# Substitutions in a nanobody against a bacterial FKBP-type isomerase

The target was a bacterial FKBP-type peptidyl-prolyl cis-trans isomerase.

Target sequence: MTTNPSGLQFEDTEVGTGLEAKAGQRVTVHYTGWLFKNGNKGKKFDSSKDRGDPFRFALGGGEVIRGWDEGVQGMKVGGTRMLVIPADMGYGARGAGGVIPPNATLLFEVELLSV

Starting nanobody, numbered sequentially along the chain: QVQLQESGGGLVQAGGSLRLSCAASGGTSSLKSMAWFRQAPGKAREFAAGISVGGGDTDYEDSVKGRFTISRDNAKNTMYLQMNSLKPEDTAVYYCAAHRLLLPGLKRYPDAWDYWGKGTQVTVSS

Modelled complex:
């Protein structure tokens, strides 16, 4: 795992061969999200693969949590990256009502499909 | 503060159609996503359809897919839900919701959404 100055951790489980994702682009991903507690994968709270519905967003545009806006940059199409997102880059002390507890660390697996 | 006001609910026969509107006001430039949730009597509030503000991407719960169409008029800050081929099981209070994020992984959880309308009743008679 690489740890950024922000505290975001990431590791490419597959390095893509396509175009690089950069801020300002509208990107398409598949993802799976889990709570991450004590270094372990916790409860899965969602996956775009379960619905067969890729997710699109403007990278670096503040449309998603900060951990995604930072963590997806530099991925290449065809790649898969694990993101360990500290609470202050996720849903913070507030959490997300009954799904994401306060101060939760999140684990995401993100597959970059297009840019 | 962001305020959401639903309209267009009512009583309709099975097989009929209704169009719901949700007008957003008050600081709406920060909104990234909007959605319709519904709550049938005695049941939990559940996601029906969602739309991104920036890209216009839509998402639907399986039970309404092909019958409901969500859309948004960016100039009017108004979201719509066109409901066709209505069934008695569509009877519910329909709520407009909005958020400053797209909520990947959390879109279908009512408690993840920050702004809510008061709801509009849709009743589908057999």
């Amino acid at each position: 795992m690489t740890t950024n100055p922000s505290g975001l951790q990431f590791e490419d489980t597959e390095v893509g061969t396509g175009l690089e994702a950069k801020a300002g682009q509208r990107v398409t991903v598949h993802y799976t999200g889990w709570l991450f507690k004590n270094g372990n994968k916790g409860k899965k709270f969602d996956s775009s693969k379960d619905r067969g519905d890729p997710f699109r967003f403007a990278l670096g545009g503040g449309e998603v949590i900060r951990g995604w806006d930072e963590g997806v940059q530099g991925m290449k199409v065809g790649g898969t990256r694990m993101l360990v997102i500290p609470a202050d880059m996720g849903y913070g002390a507030r959490g997300a009502g009954g799904v994401i507890p306060p101060n939760a660390t999140l684990l995401f697996e993100v597959e970059l499909l297009s840019v | 503060q962001v305020q959401l006001q639903e309209s267009g609910g009512g009583l309709v026969q099975a097989g009929g159609s209704l169009r719901l509107s949700c007008a957003a006001s008050g600081g709406t430039s920060s909104l990234k996503s909007m959605a319709w949730f519904r709550q049938a009597p005695g049941k939990a509030r559940e996601f029906a359809a969602g739309i991104s503000v920036g890209g216009g991407d839509t998402d639907y719960e399986d039970s309404v897919k092909g019958r409901f169409t969500i859309s948004r008029d960016n100039a009017k800050n108004t979201m719509y839900l066109q409901m066709n081929s209505l069934k008695p099981e569509d009877t519910a209070v329909y709520y407009c919701a909005a958020h400053r994020l797209l909520l990947p992984g959390l879109k279908r959880y009512p408690d993840a959404w920050d702004y809510w309308g008061k709801g509009t009743q849709v009743t589908v008679s057999s």

The verdicts on binding came from evaluating predicted structures, so both were computed, not measured.

## Round 1: Gly105 to Glu

Changing Gly105 to Glu in the binder's CDR3 was predicted to be deleterious. The glycine had made a backbone hydrogen bond to the target's Tyr31. Glutamate kept it, packed against the target's Tyr31, Phe45 and Asp46, and hydrogen-bonded to its Tyr91. The added contacts may not have repaid the cost of fitting a charged side chain among aromatic rings and beside another carboxylate. The starting design remained the current lead.

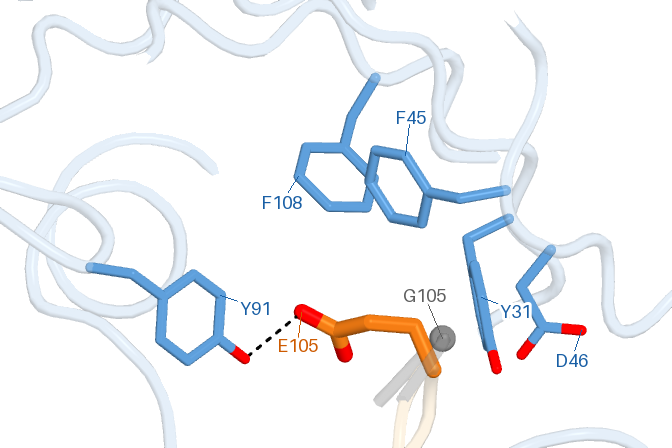
Gly105 to Glu, with the old residue in gray, the new in orange, and the target's Tyr31, Phe45, Asp46, Tyr91 and Phe108 in blue. These views use one predicted model apiece and draw its polar contacts as dashes; the discussion ignores those that don't recur across predictions.

## Round 2: Tyr109 to Met

Tyr109 to Met, also in CDR3, was predicted to be neutral. Tyrosine had rested on the target's Val99 and hydrogen-bonded to the backbone of its Phe45. Methionine preserved only the Val99 contact, which suggested that hydrophobic bulk mattered more here than the hydrogen bond. Tyrosine was retained.

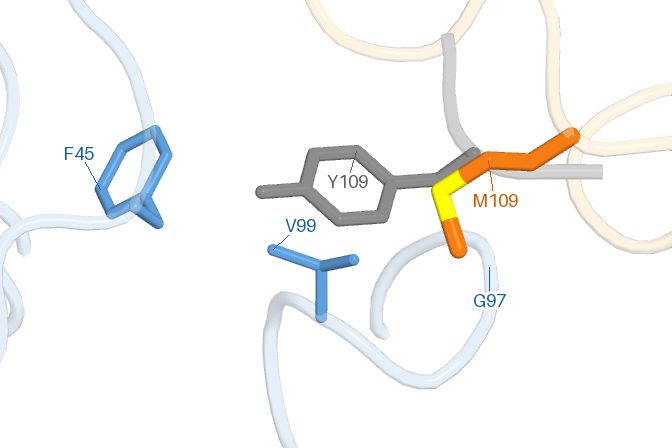
Tyr109 to Met, shown with the target's Phe45, Gly97 and Val99.

## Round 3: Leu101 to Ile

The CDR3 substitution Leu101 to Ile was predicted to be beneficial. Leucine had packed only on the target's Val64, whereas isoleucine also reached Glu63 and Tyr91, although the binder's Pro104 lost its packing on target Tyr31. The two side chains are isomers, so the gain probably came from shape, with branching nearer the backbone fitting these target loops and Tyr91 more closely. This design became the current lead.

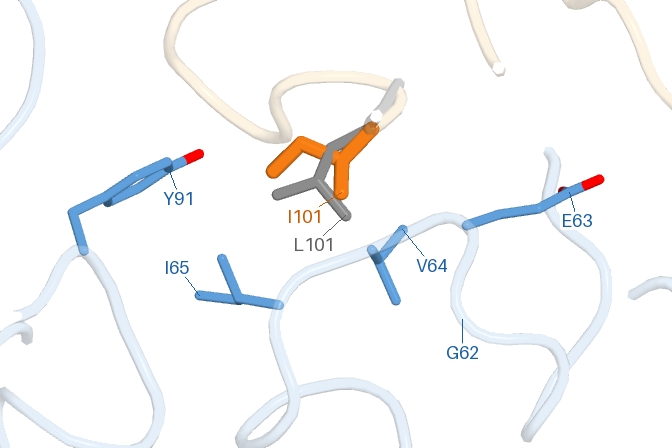
Leu101 to Ile, shown with the target's Gly62, Glu63, Val64, Ile65 and Tyr91.

## Round 4: Leu103 to Trp

Tryptophan in place of CDR3's Leu103 was predicted to be strongly deleterious. The leucine had only grazed the target's Tyr91, yet the variant could not be placed reliably on the target. The indole may have crowded the interface or altered the loop's conformation, so sparse contact was no guarantee of spare room. Leucine stayed.

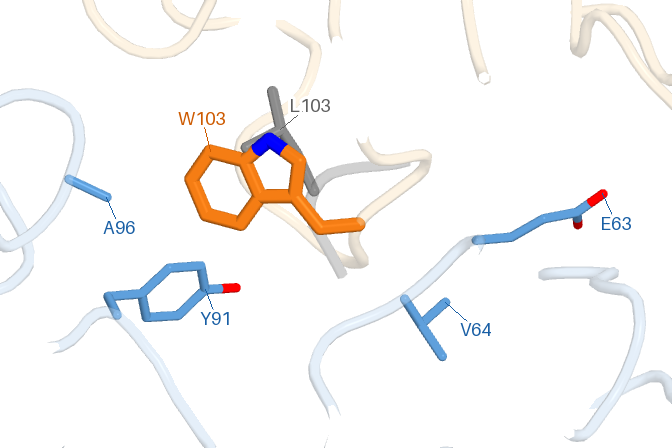
Leu103 to Trp, shown with the target's Glu63, Val64, Tyr91 and Ala96.

## Round 5: Leu102 to Phe

Leu102 to Phe was predicted to be highly deleterious and was dropped. In the current lead, this CDR3 leucine lay against the target's Phe55, Phe57, Glu63 and Val64, with a main-chain hydrogen bond to the Glu63 backbone. Phenylalanine gave no trustworthy binding geometry. Since it was also hydrophobic, its larger, flat ring was the likely difficulty.

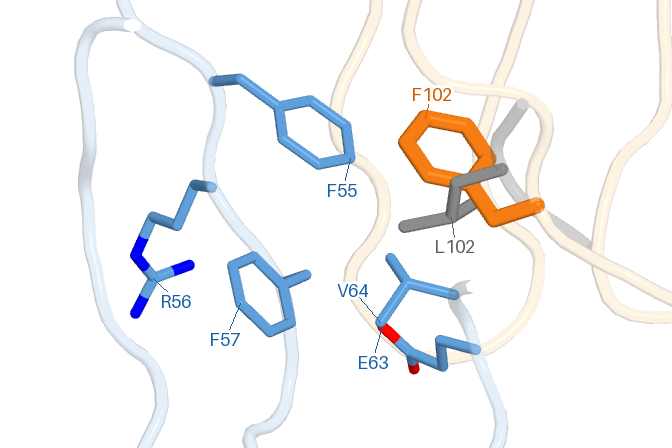
Leu102 to Phe, shown with the target's Phe55, Arg56, Phe57, Glu63 and Val64.

## Round 6: Leu102 to His

For Leu102 to His, the predicted effect was severely deleterious. No dependable complex emerged to compare with leucine's fit against the target's Phe55 and Phe57. Imidazole is smaller than a phenyl ring but still flat, and its polarity probably suited this largely nonpolar patch poorly. The current lead was unchanged.

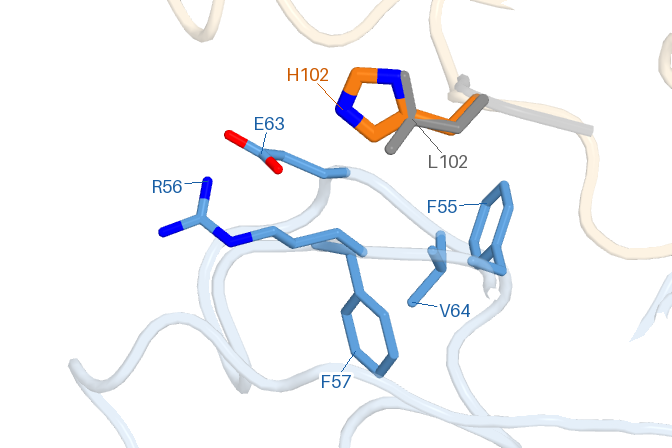
Leu102 to His, shown with the target's Phe55, Arg56, Phe57, Glu63 and Val64.

## Round 7: Ile101 to Val

Shortening Ile101 to Val was predicted to be strongly deleterious. Valine still touched the target's Glu63 and Val64 but fell short of Tyr91. Elsewhere, the binder's Pro104 exchanged target Val64 for Tyr31, and its Arg108 stopped packing on target Arg51. Branching near the backbone thus appeared insufficient without the extra carbon that reached Tyr91. Isoleucine was kept.

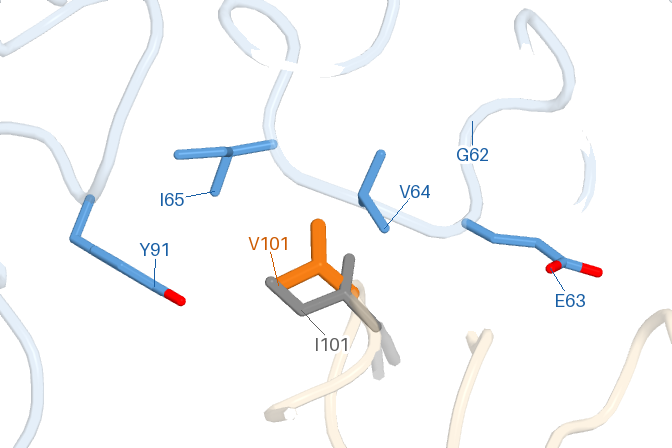
Ile101 to Val, shown with the target's Gly62, Glu63, Val64, Ile65 and Tyr91.

## Round 8: Tyr109 to Ser

Serine at the binder's Tyr109 was predicted to be highly deleterious, and it was not adopted. The tyrosine in the current lead packed on the target's Phe45 as well as Val99, and still hydrogen-bonded to the Phe45 backbone. With serine, the binding mode became uncertain. A hydroxyl on so short a side chain presumably could not replace the nonpolar surface that tyrosine and methionine both offered.

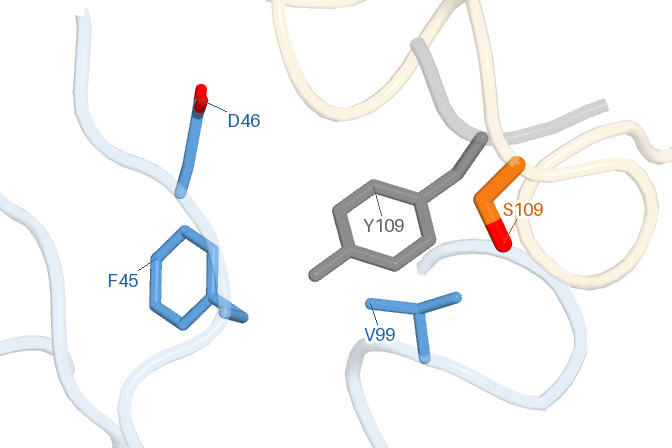
Tyr109 to Ser, shown with the target's Phe45, Asp46 and Val99.

## Round 9: Arg108 to Trp

Arg108 to Trp, in CDR3, was predicted to be deleterious. Arginine had packed against the target's Arg51, despite their like charges, and formed a salt bridge with its Asp53. Tryptophan kept the Arg51 packing and hydrogen-bonded to target Asp46, but the salt bridge went, as did the contact between binder Leu102 and target Val64. That more distant change hinted that the bulky ring had shifted the loop. Arginine remained.

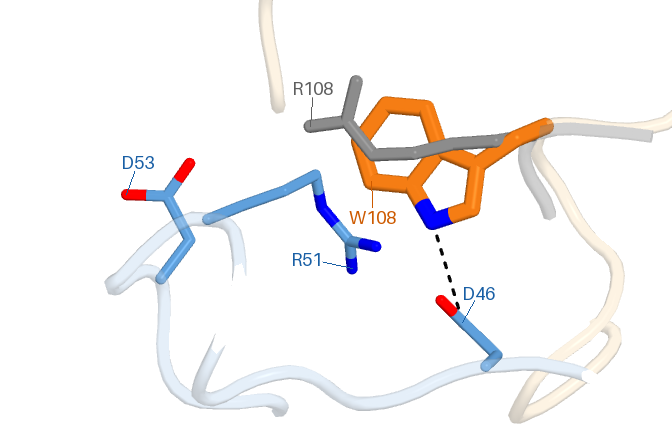
Arg108 to Trp, shown with the target's Asp46, Arg51 and Asp53.

## Round 10: Leu102 to Tyr

The prediction for Leu102 to Tyr was strongly deleterious. As with phenylalanine and histidine, no reliable arrangement of the complex was found. The space that leucine filled between the target's Phe55, Phe57 and Val64 seemed unsuited to rings, with or without a polar group. The substitution was discarded.

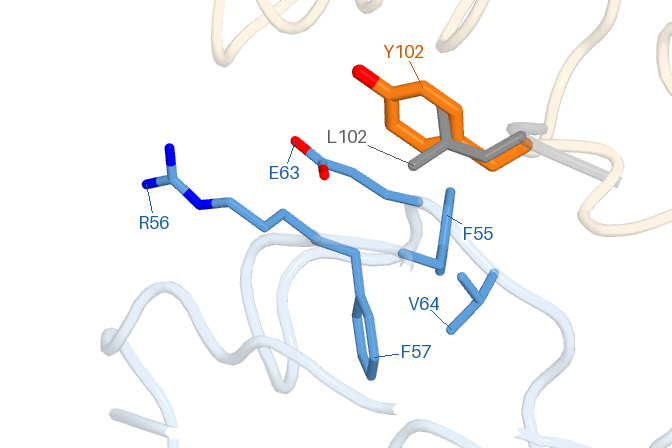
Leu102 to Tyr, shown with the target's Phe55, Arg56, Phe57, Glu63 and Val64.

## Round 11: Tyr109 to Gly

Replacing Tyr109 with Gly was predicted to be severely deleterious, and the model could not settle on a bound position. Glycine left no side chain to cover the target's Phe45 and Val99, and may also have loosened the loop. Together with serine, it pointed to a need for hydrophobic bulk here. The current lead kept its tyrosine.

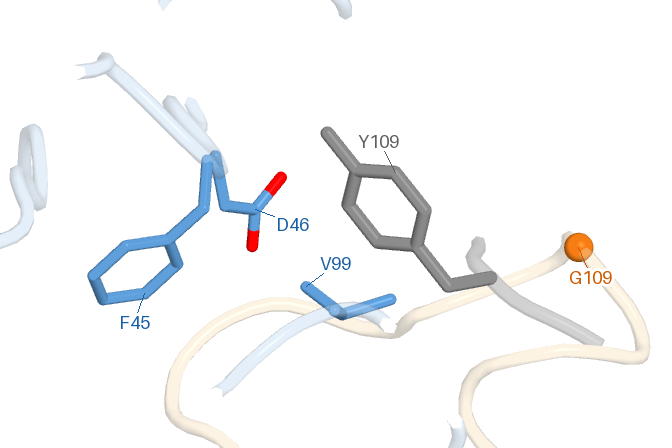
Tyr109 to Gly, shown with the target's Phe45, Asp46 and Val99.

## Round 12: Gly105 to Ala

Gly105 to Ala was predicted to be highly deleterious. The backbone hydrogen bond to the target's Tyr31 survived, and the new methyl group touched its Phe45 and Phe108. However, the binder's Ile101 lost target Tyr91, Pro104 moved from target Val64 to Tyr31, and CDR2's Asp57 no longer packed on target Arg56. Even a small, uncharged side chain apparently unseated its neighbors, so glycine stayed.

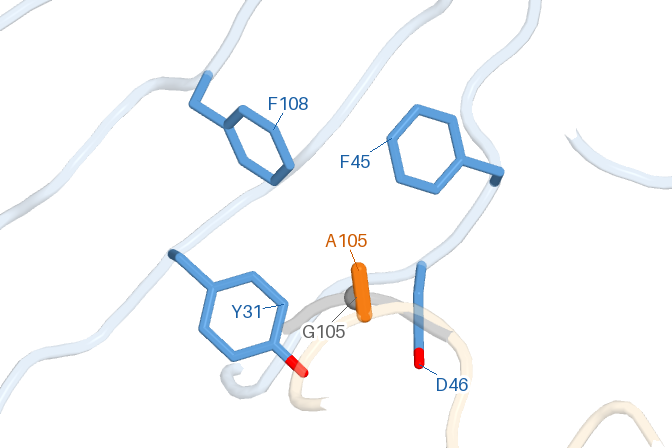
Gly105 to Ala, shown with the target's Tyr31, Phe45, Asp46 and Phe108.

## Round 13: Leu102 to Val

Valine at the binder's Leu102 was predicted to be strongly deleterious. It maintained the backbone hydrogen bond to the target's Glu63 and the packing on Phe55 and Glu63, but no longer reached Phe57 or Val64. It probably underfilled a site that the rings had also failed to match. Leucine was retained.

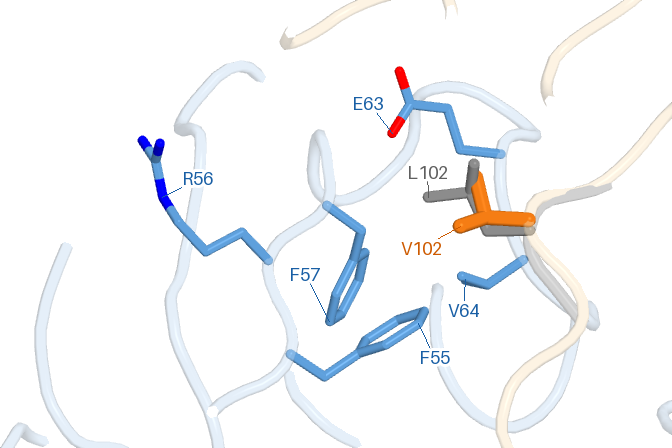
Leu102 to Val, shown with the target's Phe55, Arg56, Phe57, Glu63 and Val64.

## Round 14: Asp59 to His

In CDR2, Asp59 to His was predicted to be strongly beneficial. The aspartate had sat close to the target's Asp53, placing negative charges together. Histidine instead packed against Asp53 and hydrogen-bonded to it. The binder's Lys107 also gained a salt bridge to Asp53, while coming near the like charge of target Arg51. Turning a repulsion into an attraction was the likely source of the gain, and this design took over as the current lead.

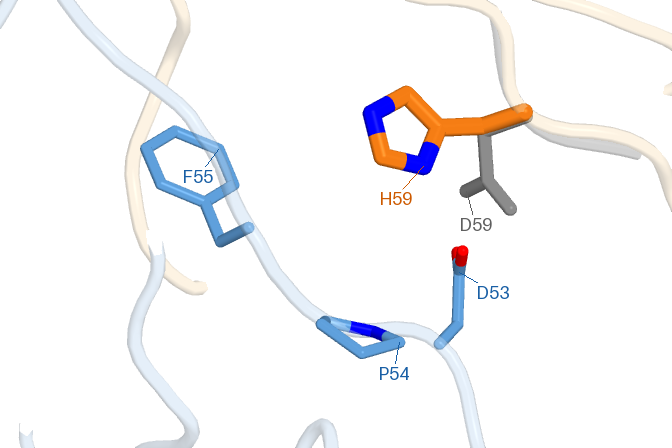
Asp59 to His, shown with the target's Asp53, Pro54 and Phe55.

## Round 15: Gly105 to Asp

Gly105 to Asp was predicted to be severely deleterious. Aspartate packed on the target's Tyr31, Phe45 and Phe108 and hydrogen-bonded to its Tyr91, but lost glycine's backbone bond to Tyr31. The binder's Pro104 gave up target Val64 and Tyr91 for Tyr31, and CDR1's Lys32 lost target Glu63. Every side chain tried here seemed to fit poorly, though the contacts did not clearly explain why glutamate had cost less. Glycine was kept.

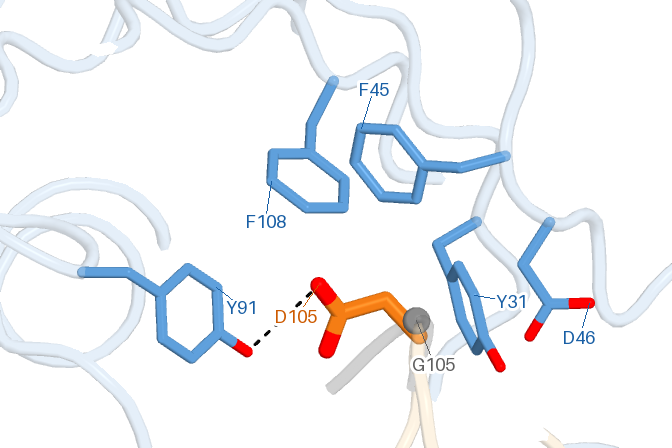
Gly105 to Asp, shown with the target's Tyr31, Phe45, Asp46, Tyr91 and Phe108.

## Round 16: Arg108 to Asn

Arg108 to Asn was predicted to be neutral. Asparagine still packed on the target's Arg51, shedding both the repulsion with that residue and the salt bridge to target Asp53. These changes may have canceled, or the binder's His59 and Lys107 may already have satisfied Asp53. The current lead kept arginine.

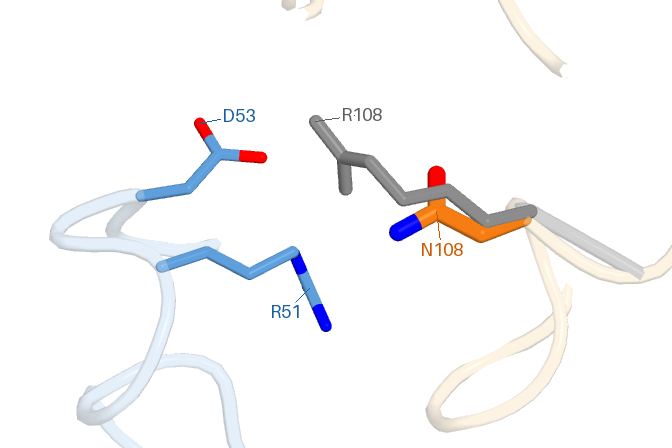
Arg108 to Asn, shown with the target's Arg51 and Asp53.

## The design with Leu101 to Ile and Asp59 to His

The best design overall came from round 14 and carried these two substitutions. Its interface was modeled with confidence, and it was predicted to bind far better than the starting nanobody.

Final sequence: QVQLQESGGGLVQAGGSLRLSCAASGGTSSLKSMAWFRQAPGKAREFAAGISVGGGDTHYEDSVKGRFTISRDNAKNTMYLQMNSLKPEDTAVYYCAAHRILLPGLKRYPDAWDYWGKGTQVTVSS

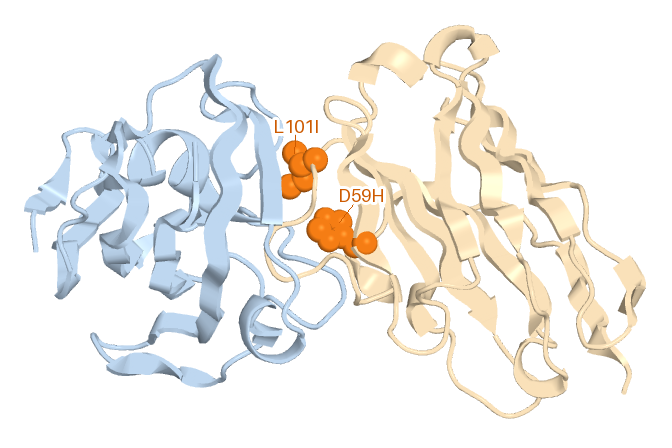
The final complex, with the target in pale blue, the binder in pale orange, and the substituted side chains His59 and Ile101 as orange spheres.

## What the target wanted from a binder

The predictions favored a closely fitted, largely hydrophobic CDR3. That meant isoleucine at binder position 101, reaching target Tyr91, and leucine at 102, against target Phe55, Phe57 and Val64. Position 105 did best as glycine, and 109 needed a large hydrophobic side chain over target Val99. The binder's Pro104 and Leu106 also packed on aromatic and aliphatic target residues, but neither was varied.

Among the polar contacts, the predictions favored histidine at binder position 59 as a partner for target Asp53, while 108 accepted arginine or asparagine. Salt bridges from binder Asp57 to target Arg26 and Arg56, and from binder Asp114 to target Arg94, were present in the starting and final designs but went untested.

On the binder, the predictions argued against an acid at 59, valine at 101 or 102, rings at 102, tryptophan at 103 or 108, side chains at 105 and very small residues at 109. New contacts did not guarantee a predicted gain, particularly when the rest of the loop lost its own.